Engineering a minibinder against a flatworm sulfhydryl oxidase

The target is a sulfhydryl oxidase from Platyhelminthes: MSGNARGDRSTRQEEEKNLYNPRSPSFCRACVDLSTYKKIKPESRTASPFFLDAKGCPLDKTSLGRATWALLHTMAAYYPITPTKEEMKSMESFINDFANFFPCKYCADDFKKNISIYPPDVRSREAFSGWMCLQHNLVNKKTGKPLFDCSRVMERWRYGWADKSCDLDFQDI

The starting design is a 76-residue minibinder: MSDVDFSDFSEEELERLRGIVVDLKDGRISKEEFLAKSRSMPFDERRAFKEIYDFLREKRRRGDFDDSLDELLARQ

The two are predicted to dock like this:
Amino acid sequence: MSGNARGDRSTRQEEEKNLYNPRSPSFCRACVDLSTYKKIKPESRTASPFFLDAKGCPLDKTSLGRATWALLHTMAAYYPITPTKEEMKSMESFINDFANFFPCKYCADDFKKNISIYPPDVRSREAFSGWMCLQHNLVNKKTGKPLFDCSRVMERWRYGWADKSCDLDFQDI
Amino acid sequence: MSDVDFSDFSEEELERLRGIVVDLKDGRISKEEFLAKSRSMPFDERRAFKEIYDFLREKRRRGDFDDSLDELLARQ
Repeated sequence: MSGNARGDRSTRQEEEKNLYNPRSPSFCRACVDLSTYKKIKPESRTASPFFLDAKGCPLDKTSLGRATWALLHTMAAYYPITPTKEEMKSMESFINDFANFFPCKYCADDFKKNISIYPPDVRSREAFSGWMCLQHNLVNKKTGKPLFDCSRVMERWRYGWADKSCDLDFQDI
Repeated sequence: MSDVDFSDFSEEELERLRGIVVDLKDGRISKEEFLAKSRSMPFDERRAFKEIYDFLREKRRRGDFDDSLDELLARQ
């Protein structure tokens, strides 16, 4: 799931310049300018939460898809067990708007089609997590990937695997 | 050095987690029961729980038996 973005290169250059100009309304005190970035050793750059790898390049479709599915599954795993009517409406709206703005046209169009066939089930955490797993498996089937066992979706995204491979070490007192 | 953000948790949630650690240390629950409670937590909560555990364990190892989280939370 990656997209092609078009931007006005002149406008982007001006916006980037303004991020580091203290008099600009767009000034970003938290941004790392190029001279500061060059002082950071390469191995330190992989520790930055802003970078997903050492280079910090834009994501390809595979990496964007993995990050996107991780976000969506995690949102479902932390969705209310018994959502209010407003929470259900808000989540349903979010899923539809997400489908409209995902920056890969083929991916976005495919997702829109899938959600029109199987609308979001936002009635509970369990229902929404199961629905998200269904949606992911529709994509896995089309791409020849193994299907995930949706009975384990809460192990994958909320609790960790039952086999203790996600356990934390509690040293004796 | 910790990546846990305790502001993601309410005061009530943090007090519940602290209580479980104290229950183990005071012998009100077994190690097996303690581990079962840990495994029932969502993983973000379990990471916060681990930090609370390590903090209180280290306090007691240095002779500080005040089970307050104030020092830990002030480090945020």

The site on the target has two parts: a helical patch bearing Y78, R158 and Y159, and a C-terminal tail, from K164 to I173, that mixes hydrophobic and charged residues. The binder meets the patch around the start of its third helix and holds the tail mainly along its second and third helices.

All structures and binding outcomes here are computed predictions, untested by experiment. Each mutant of the binder is made from, and compared with, the best design so far, called the parent.

The mutant L24D/R46Q shows a drop in predicted affinity. In the parent, L24 in the first helix touches target I173, while R46 in the third lies against target L168 and hydrogen-bonds to the backbone of target Y159. The mutant cannot be placed reliably on the target. Aspartate probably suits a hydrophobic neighbor poorly, and glutamine may lack arginine's reach.

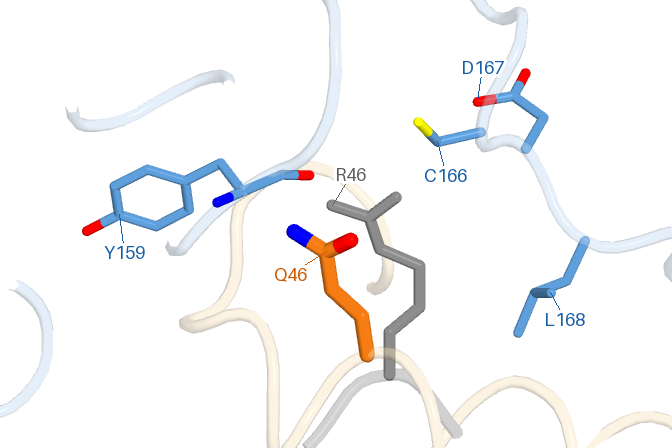
R46Q overlaid on the parent's pose near target Y159 and L168, with the old side chain gray, the new one orange and target residues blue. Dashes in these pictures mark polar contacts in a single prediction; some don't hold up in repeat predictions, and the text doesn't count them.

As a variant of the parent, M41L/Y53R is predicted to be a weaker binder. Loop residue M41 only grazes the target, whereas Y53, in the third helix, rests on target F170 and Q171 and hydrogen-bonds to the latter's backbone. No dependable complex emerges. Loss of the aromatic ring is the likelier cause, although the two mutations are not separated.

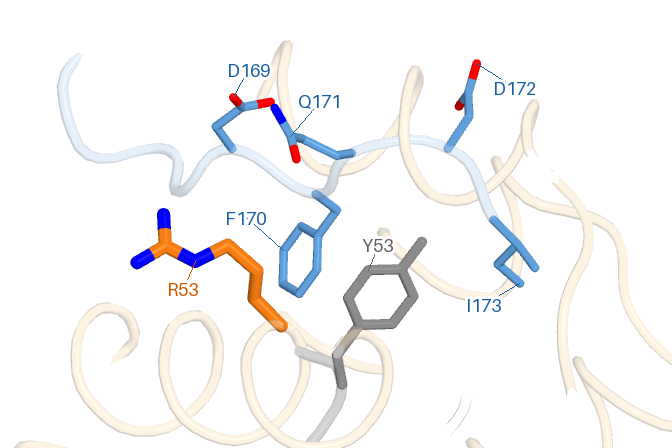
Y53R overlaid on the parent's pose, beside target residues D169 to I173.

When it comes to R39V/D44E, modelled binding gets worse. R39, in the second helix, forms a salt bridge with target D167, and D44, in the third, touches and hydrogen-bonds to target Y78. Valine cannot make that bridge, and glutamate extends the acid by one carbon. Either might matter, but the mutant's position is too uncertain to tell.

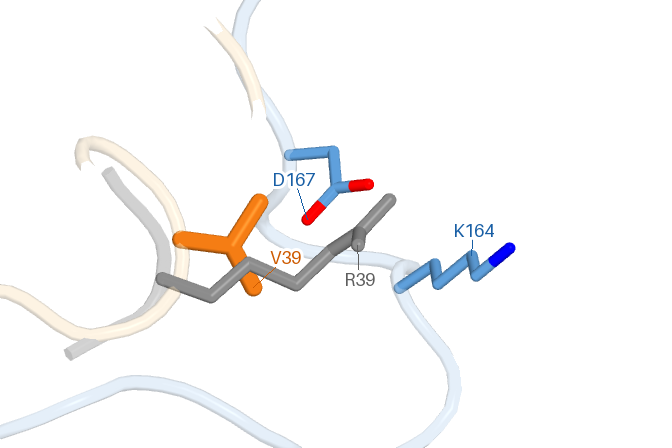
R39V overlaid on the parent's pose, with target K164 and D167.

For P42F/Y53F, computed affinity is lower than the parent's. P42, in the loop before the third helix, nestles against target Y78, R158 and Y159. Phenylalanine there adds bulk and frees the backbone, while at position 53 it keeps the ring but removes a hydrogen-bonding hydroxyl. Both changes could contribute to the lack of a well-defined complex.

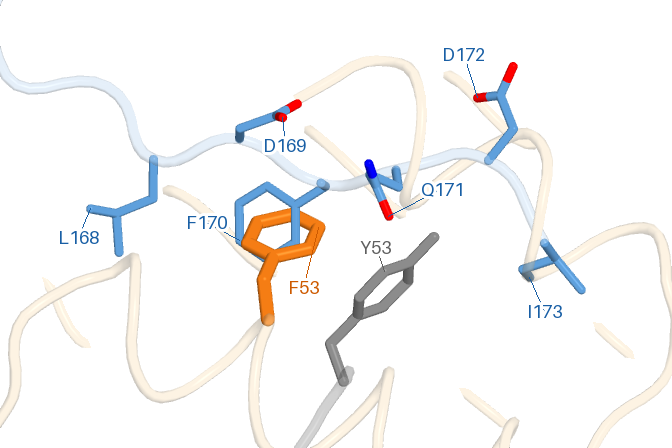
Y53F overlaid on the parent's pose, beside target residues L168 to I173.

The verdict on F34V/F43A is unfavorable for predicted binding. F34, in the second helix, presses on target F170, and F43, at the start of the third, covers target C166 and L168. Smaller side chains would leave gaps at two separate places along the tail, which plausibly explains why no convincing binding mode is found.

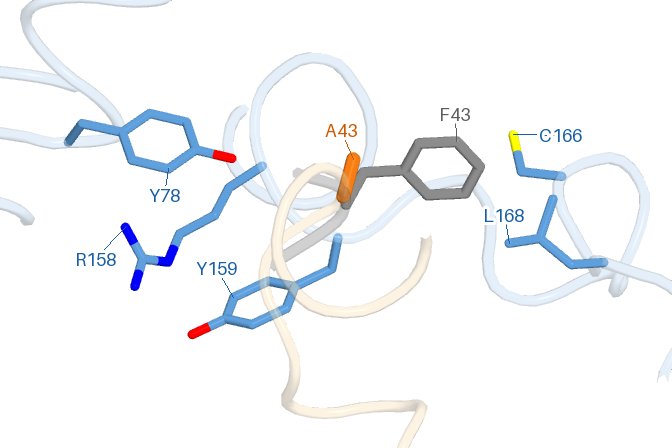
F43A overlaid on the parent's pose, among target Y78, R158, Y159, C166 and L168.

Binding with R47N/Y53M is expected to worsen. R47, in the third helix, merely brushes target L168, so suspicion falls mainly on position 53. Methionine is hydrophobic, but it offers neither a flat ring for target F170 nor a hydroxyl for the tail's backbone. The mutant has no reliable placement against which to check this idea.

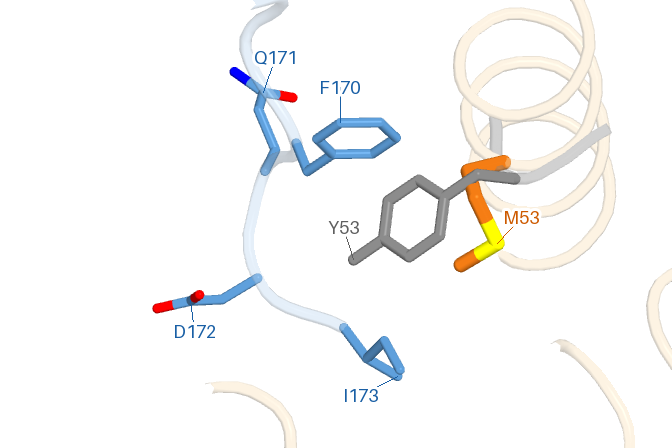
Y53M overlaid on the parent's pose, beside target residues F170 to I173.

The mutant K25R/K31N/R39E registers a fall in predicted affinity. K25 has no lasting contact with the target, but K31 and R39, both in the second helix, pair with target D172 and D167 respectively. Neither replacement can keep its salt bridge, and glutamate may repel target D167. The modelled complex is left ill-defined.

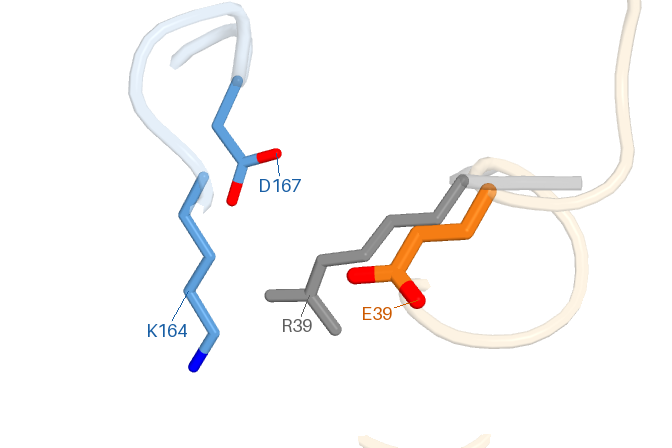
R39E overlaid on the parent's pose, with target K164 and D167.

Compared with the parent, K25F/M-for-D at position 44, written K25F/D44M, is predicted to be a far stronger binder, and it becomes the new parent. Position 25, in the first helix, still makes no consistent target contact. M44 lies against target Y78 and hydrogen-bonds to it through the binder's backbone. F43 gains a similar bond, and R47 settles onto target L168. A flexible, nonpolar methionine probably suits the tyrosine ring better than a charged aspartate, though an indirect contribution from F25 cannot be excluded.

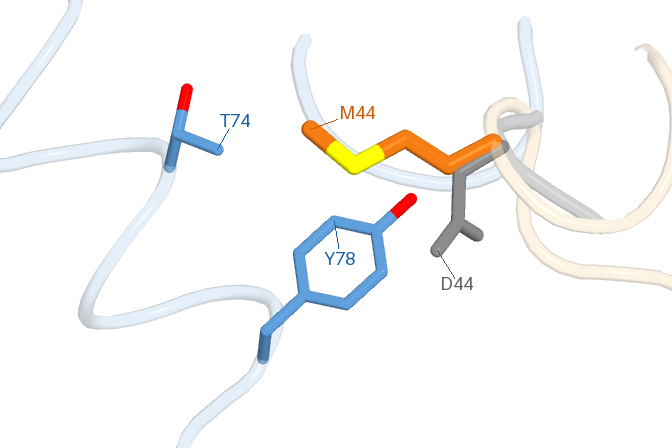
D44M beside target T74 and Y78.

With R46V/Y53W, modelled binding gets much worse. Valine has no side-chain donor to replace the hydrogen bond from R46 to the backbone of target Y159. Tryptophan remains aromatic, but its larger ring and differently placed donor may not reproduce tyrosine's fit with target F170 and Q171. No trustworthy arrangement of the two chains results.

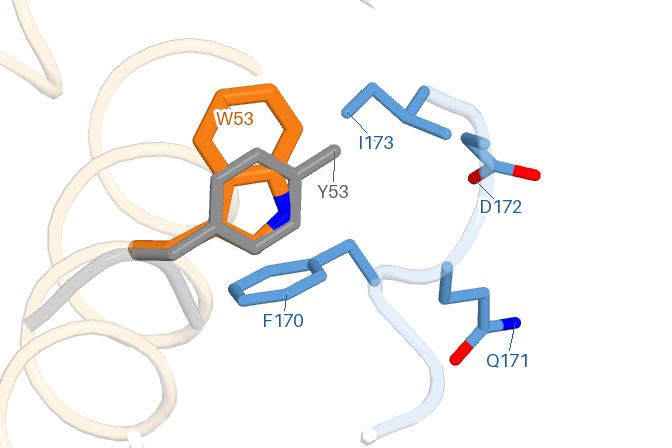
Y53W overlaid on the parent's pose, beside target residues F170 to I173.

The computed affinity of R39N/R46K/R47D is far lower than the parent's. N39 keeps a hydrogen bond to target D167 in place of the salt bridge, and K46 preserves arginine's contacts. D47 scarcely reaches target L168, and F43 also loses its hold on that leucine. Looser packing and less positive charge beside an acidic tail are both plausible causes.

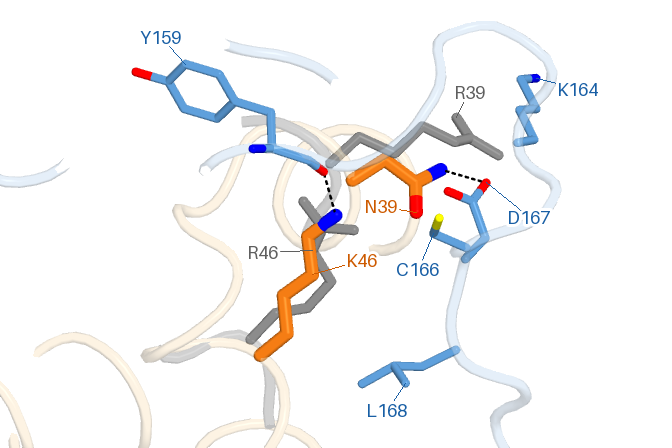
R39N and R46K, with target Y159, K164, C166, D167 and L168.

For P42N/K50L, the binding prediction is strongly unfavorable. In the parent, P42 fits against target Y78 and R158, and K50, in the third helix, stretches along target L168 and F170. The mutant finds no clear docking position. Asparagine may loosen the loop, and branched leucine, although hydrophobic, lacks both the length and the charge of lysine.

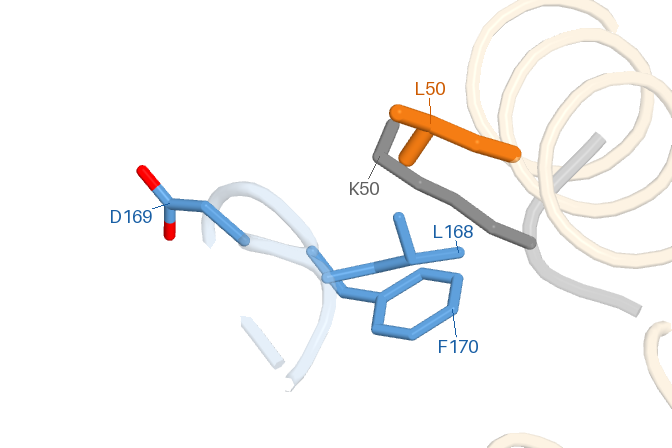
K50L beside target L168, D169 and F170.

Predicted binding with L24Q/L35Y/K50N worsens sharply. All three original residues touch the tail's hydrophobic side chains: L24 meets target I173, L35 in the second helix meets target F170 and I173, and K50 meets target L168 and F170. Polar amides at 24 and 50 could weaken this lining, but without a credible complex the contribution of each mutation is unknown.

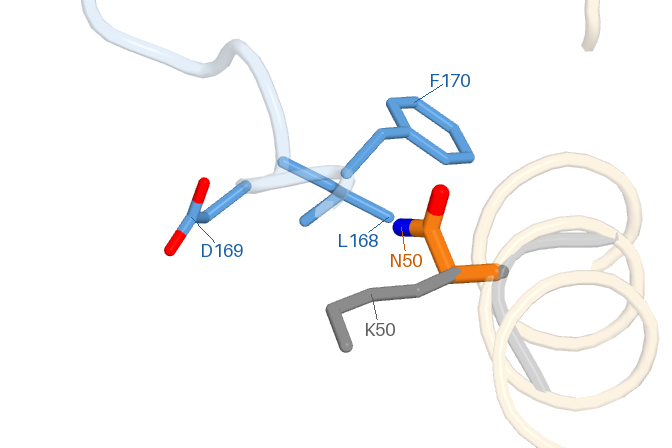
K50N overlaid on the parent's pose, with target L168, D169 and F170.

The mutant L35Y/F43W shows a rise in predicted affinity, and both mutations are carried forward. Y35 still contacts target F170 and I173, and W43 retains its backbone hydrogen bonds while covering target C166 and L168. The larger rings may fill these spaces more completely. Elsewhere, Y53 gains a hydrogen bond to the backbone of target I173, while R57 gives up much of its contact with the tail. L35Y also appears in the preceding mutant, so a losing combination does not condemn each of its members.

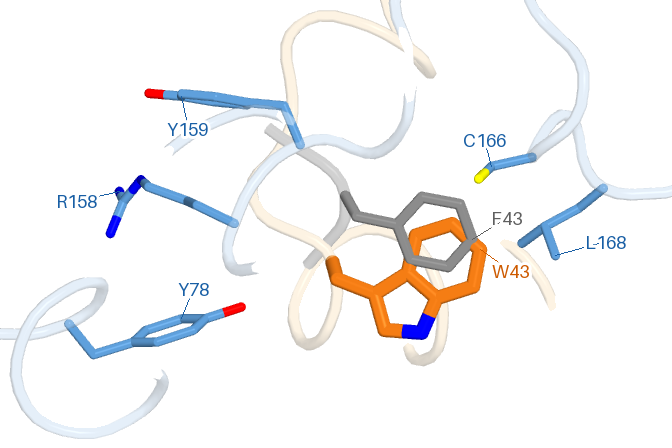
F43W among target Y78, R158, Y159, C166 and L168.

As a variant of this parent, Y35F/M44R/Q76E is expected to be a much weaker binder. F35 and R44 keep their predecessors' contacts, and terminal residue 76 has no steady partner before or after. Other contacts shift both ways: R47 leaves target L168, for example, while K50 gains a bond to the backbone of target D169. The contacts do not explain so large a loss, though a charge beside target Y78 or the missing hydroxyl at 35 could be costly.

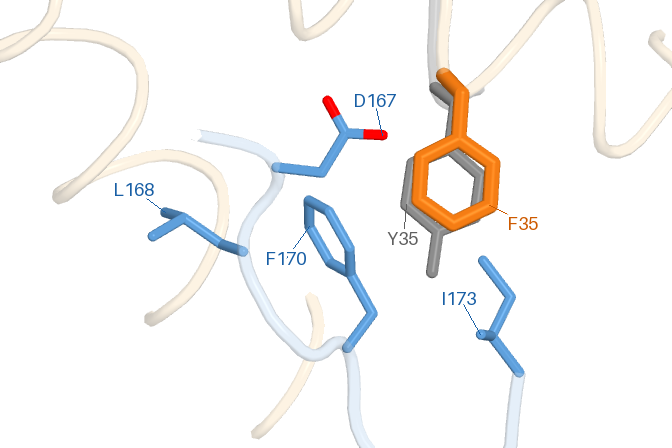
Y35F with target D167, L168, F170 and I173.

When it comes to D8N/K50E, modelled binding gets far worse. D8 sits in a loop without a regular target contact, which points toward position 50. Glutamate would put a shorter, negative side chain against target L168 and F170, close to the acidic target D169. Repulsion is a reasonable inference, although the mutant's placement is unresolved.

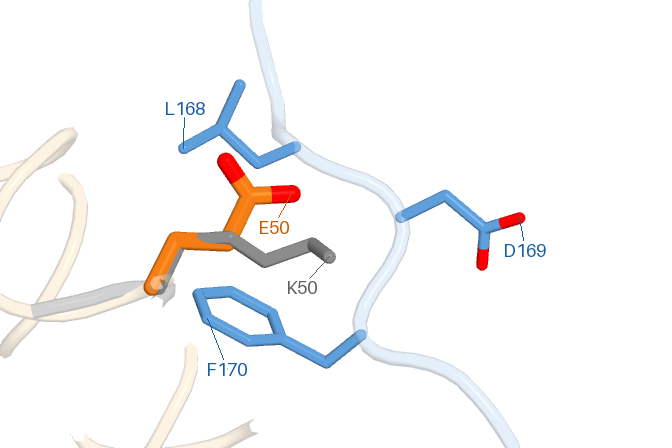
K50E beside target L168, D169 and F170.

For M44E/Q76K, computed affinity is much lower than the parent's. Position 76 again makes no stable contact. E44 hardly meets target Y78, losing methionine's packing and backbone hydrogen bond, and R47 slips off target L168. Together with the earlier glutamate and arginine mutants, this suggests that position 44 is better left uncharged.

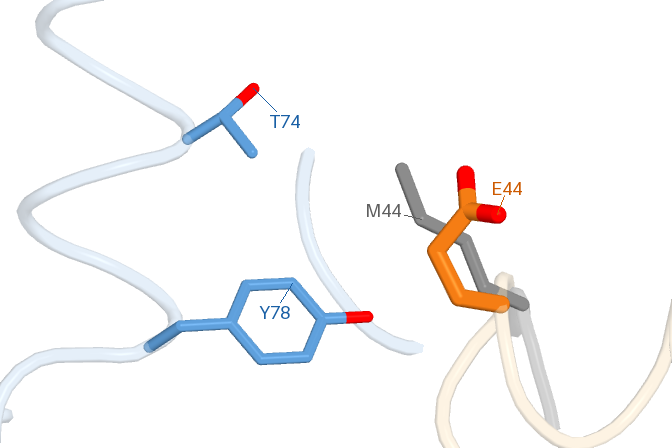
M44E beside target T74 and Y78.

The verdict on L24I/R57Y/R61Q is favorable for predicted binding, and all three mutations are kept. I24 maintains the contact with target I173. In the third helix, R57 held only the backbone of target D172, whereas Y57 lies against target Q171 and D172 and hydrogen-bonds to both. Q61 forfeits a salt bridge with target D172, and other contacts along the tail rearrange. The tyrosine's broader contact may outweigh the lost bridge, but its effect is not isolated.

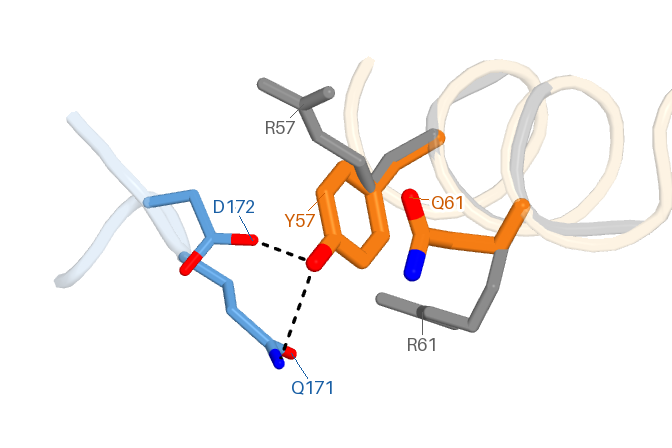
R57Y and R61Q beside target Q171 and D172, with the old binder overlaid on the new pose.

Binding with I24T/S40K/R46E is predicted to worsen greatly. Threonine offers target I173 less hydrophobic surface, and glutamate cannot donate arginine's hydrogen bond to the backbone of target Y159. S40, in the second helix, only skims that tyrosine, so the effect of lysine there is hard to judge. No reliable complex is available to distinguish these possibilities.

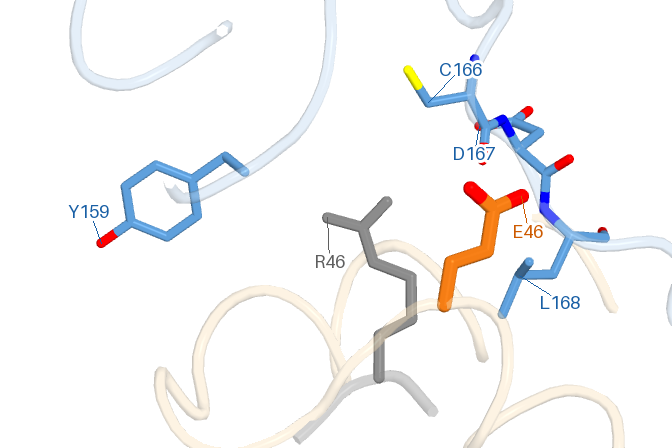
R46E overlaid on the parent's pose, with target Y159, C166, D167 and L168.

The best design overall carries L24I/K25F/L35Y/F43W/D44M/R57Y/R61Q and is predicted to bind far better than the start: MSDVDFSDFSEEELERLRGIVVDIFDGRISKEEFYAKSRSMPWMERRAFKEIYDFLYEKRQRGDFDDSLDELLARQ

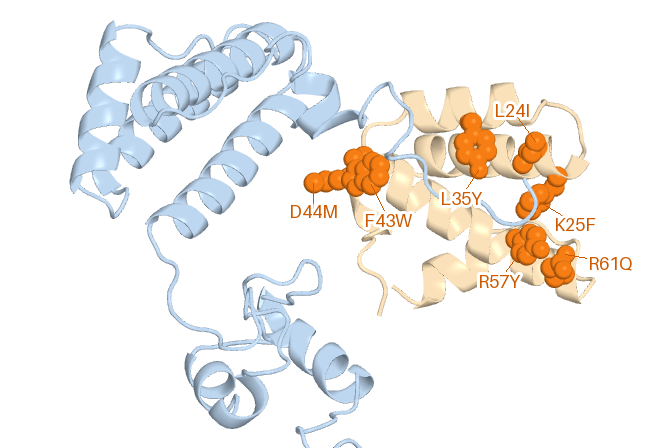
The final complex, with the target pale blue, the binder pale orange and side chains that differ from the start as orange spheres.

Against this target, the predictions favor a hydrophobic, largely aromatic lining for the tail. That means a large ring at binder position 43 for target C166 and L168; F34, Y35, F49 and Y53 around target F170; and isoleucine or leucine at 24 for target I173. Tyrosine at 57 adds packing and hydrogen bonds near the tail's tip. Beside target Y78, they favor proline at 42 and a nonpolar side chain such as methionine at 44. Long, positive side chains complete the interface, with R39 pairing with target D167, R46 reaching the backbone of target Y159, and K50 lying along target L168 and F170.

Because every mutant combines several mutations, these preferences remain inferences. With that caution, the predictions argue against polar residues at 24, charge at 44, small side chains at 34 and 43, replacement of P42 or Y53, and removal or reversal of the positive charges at 39, 46 and 50.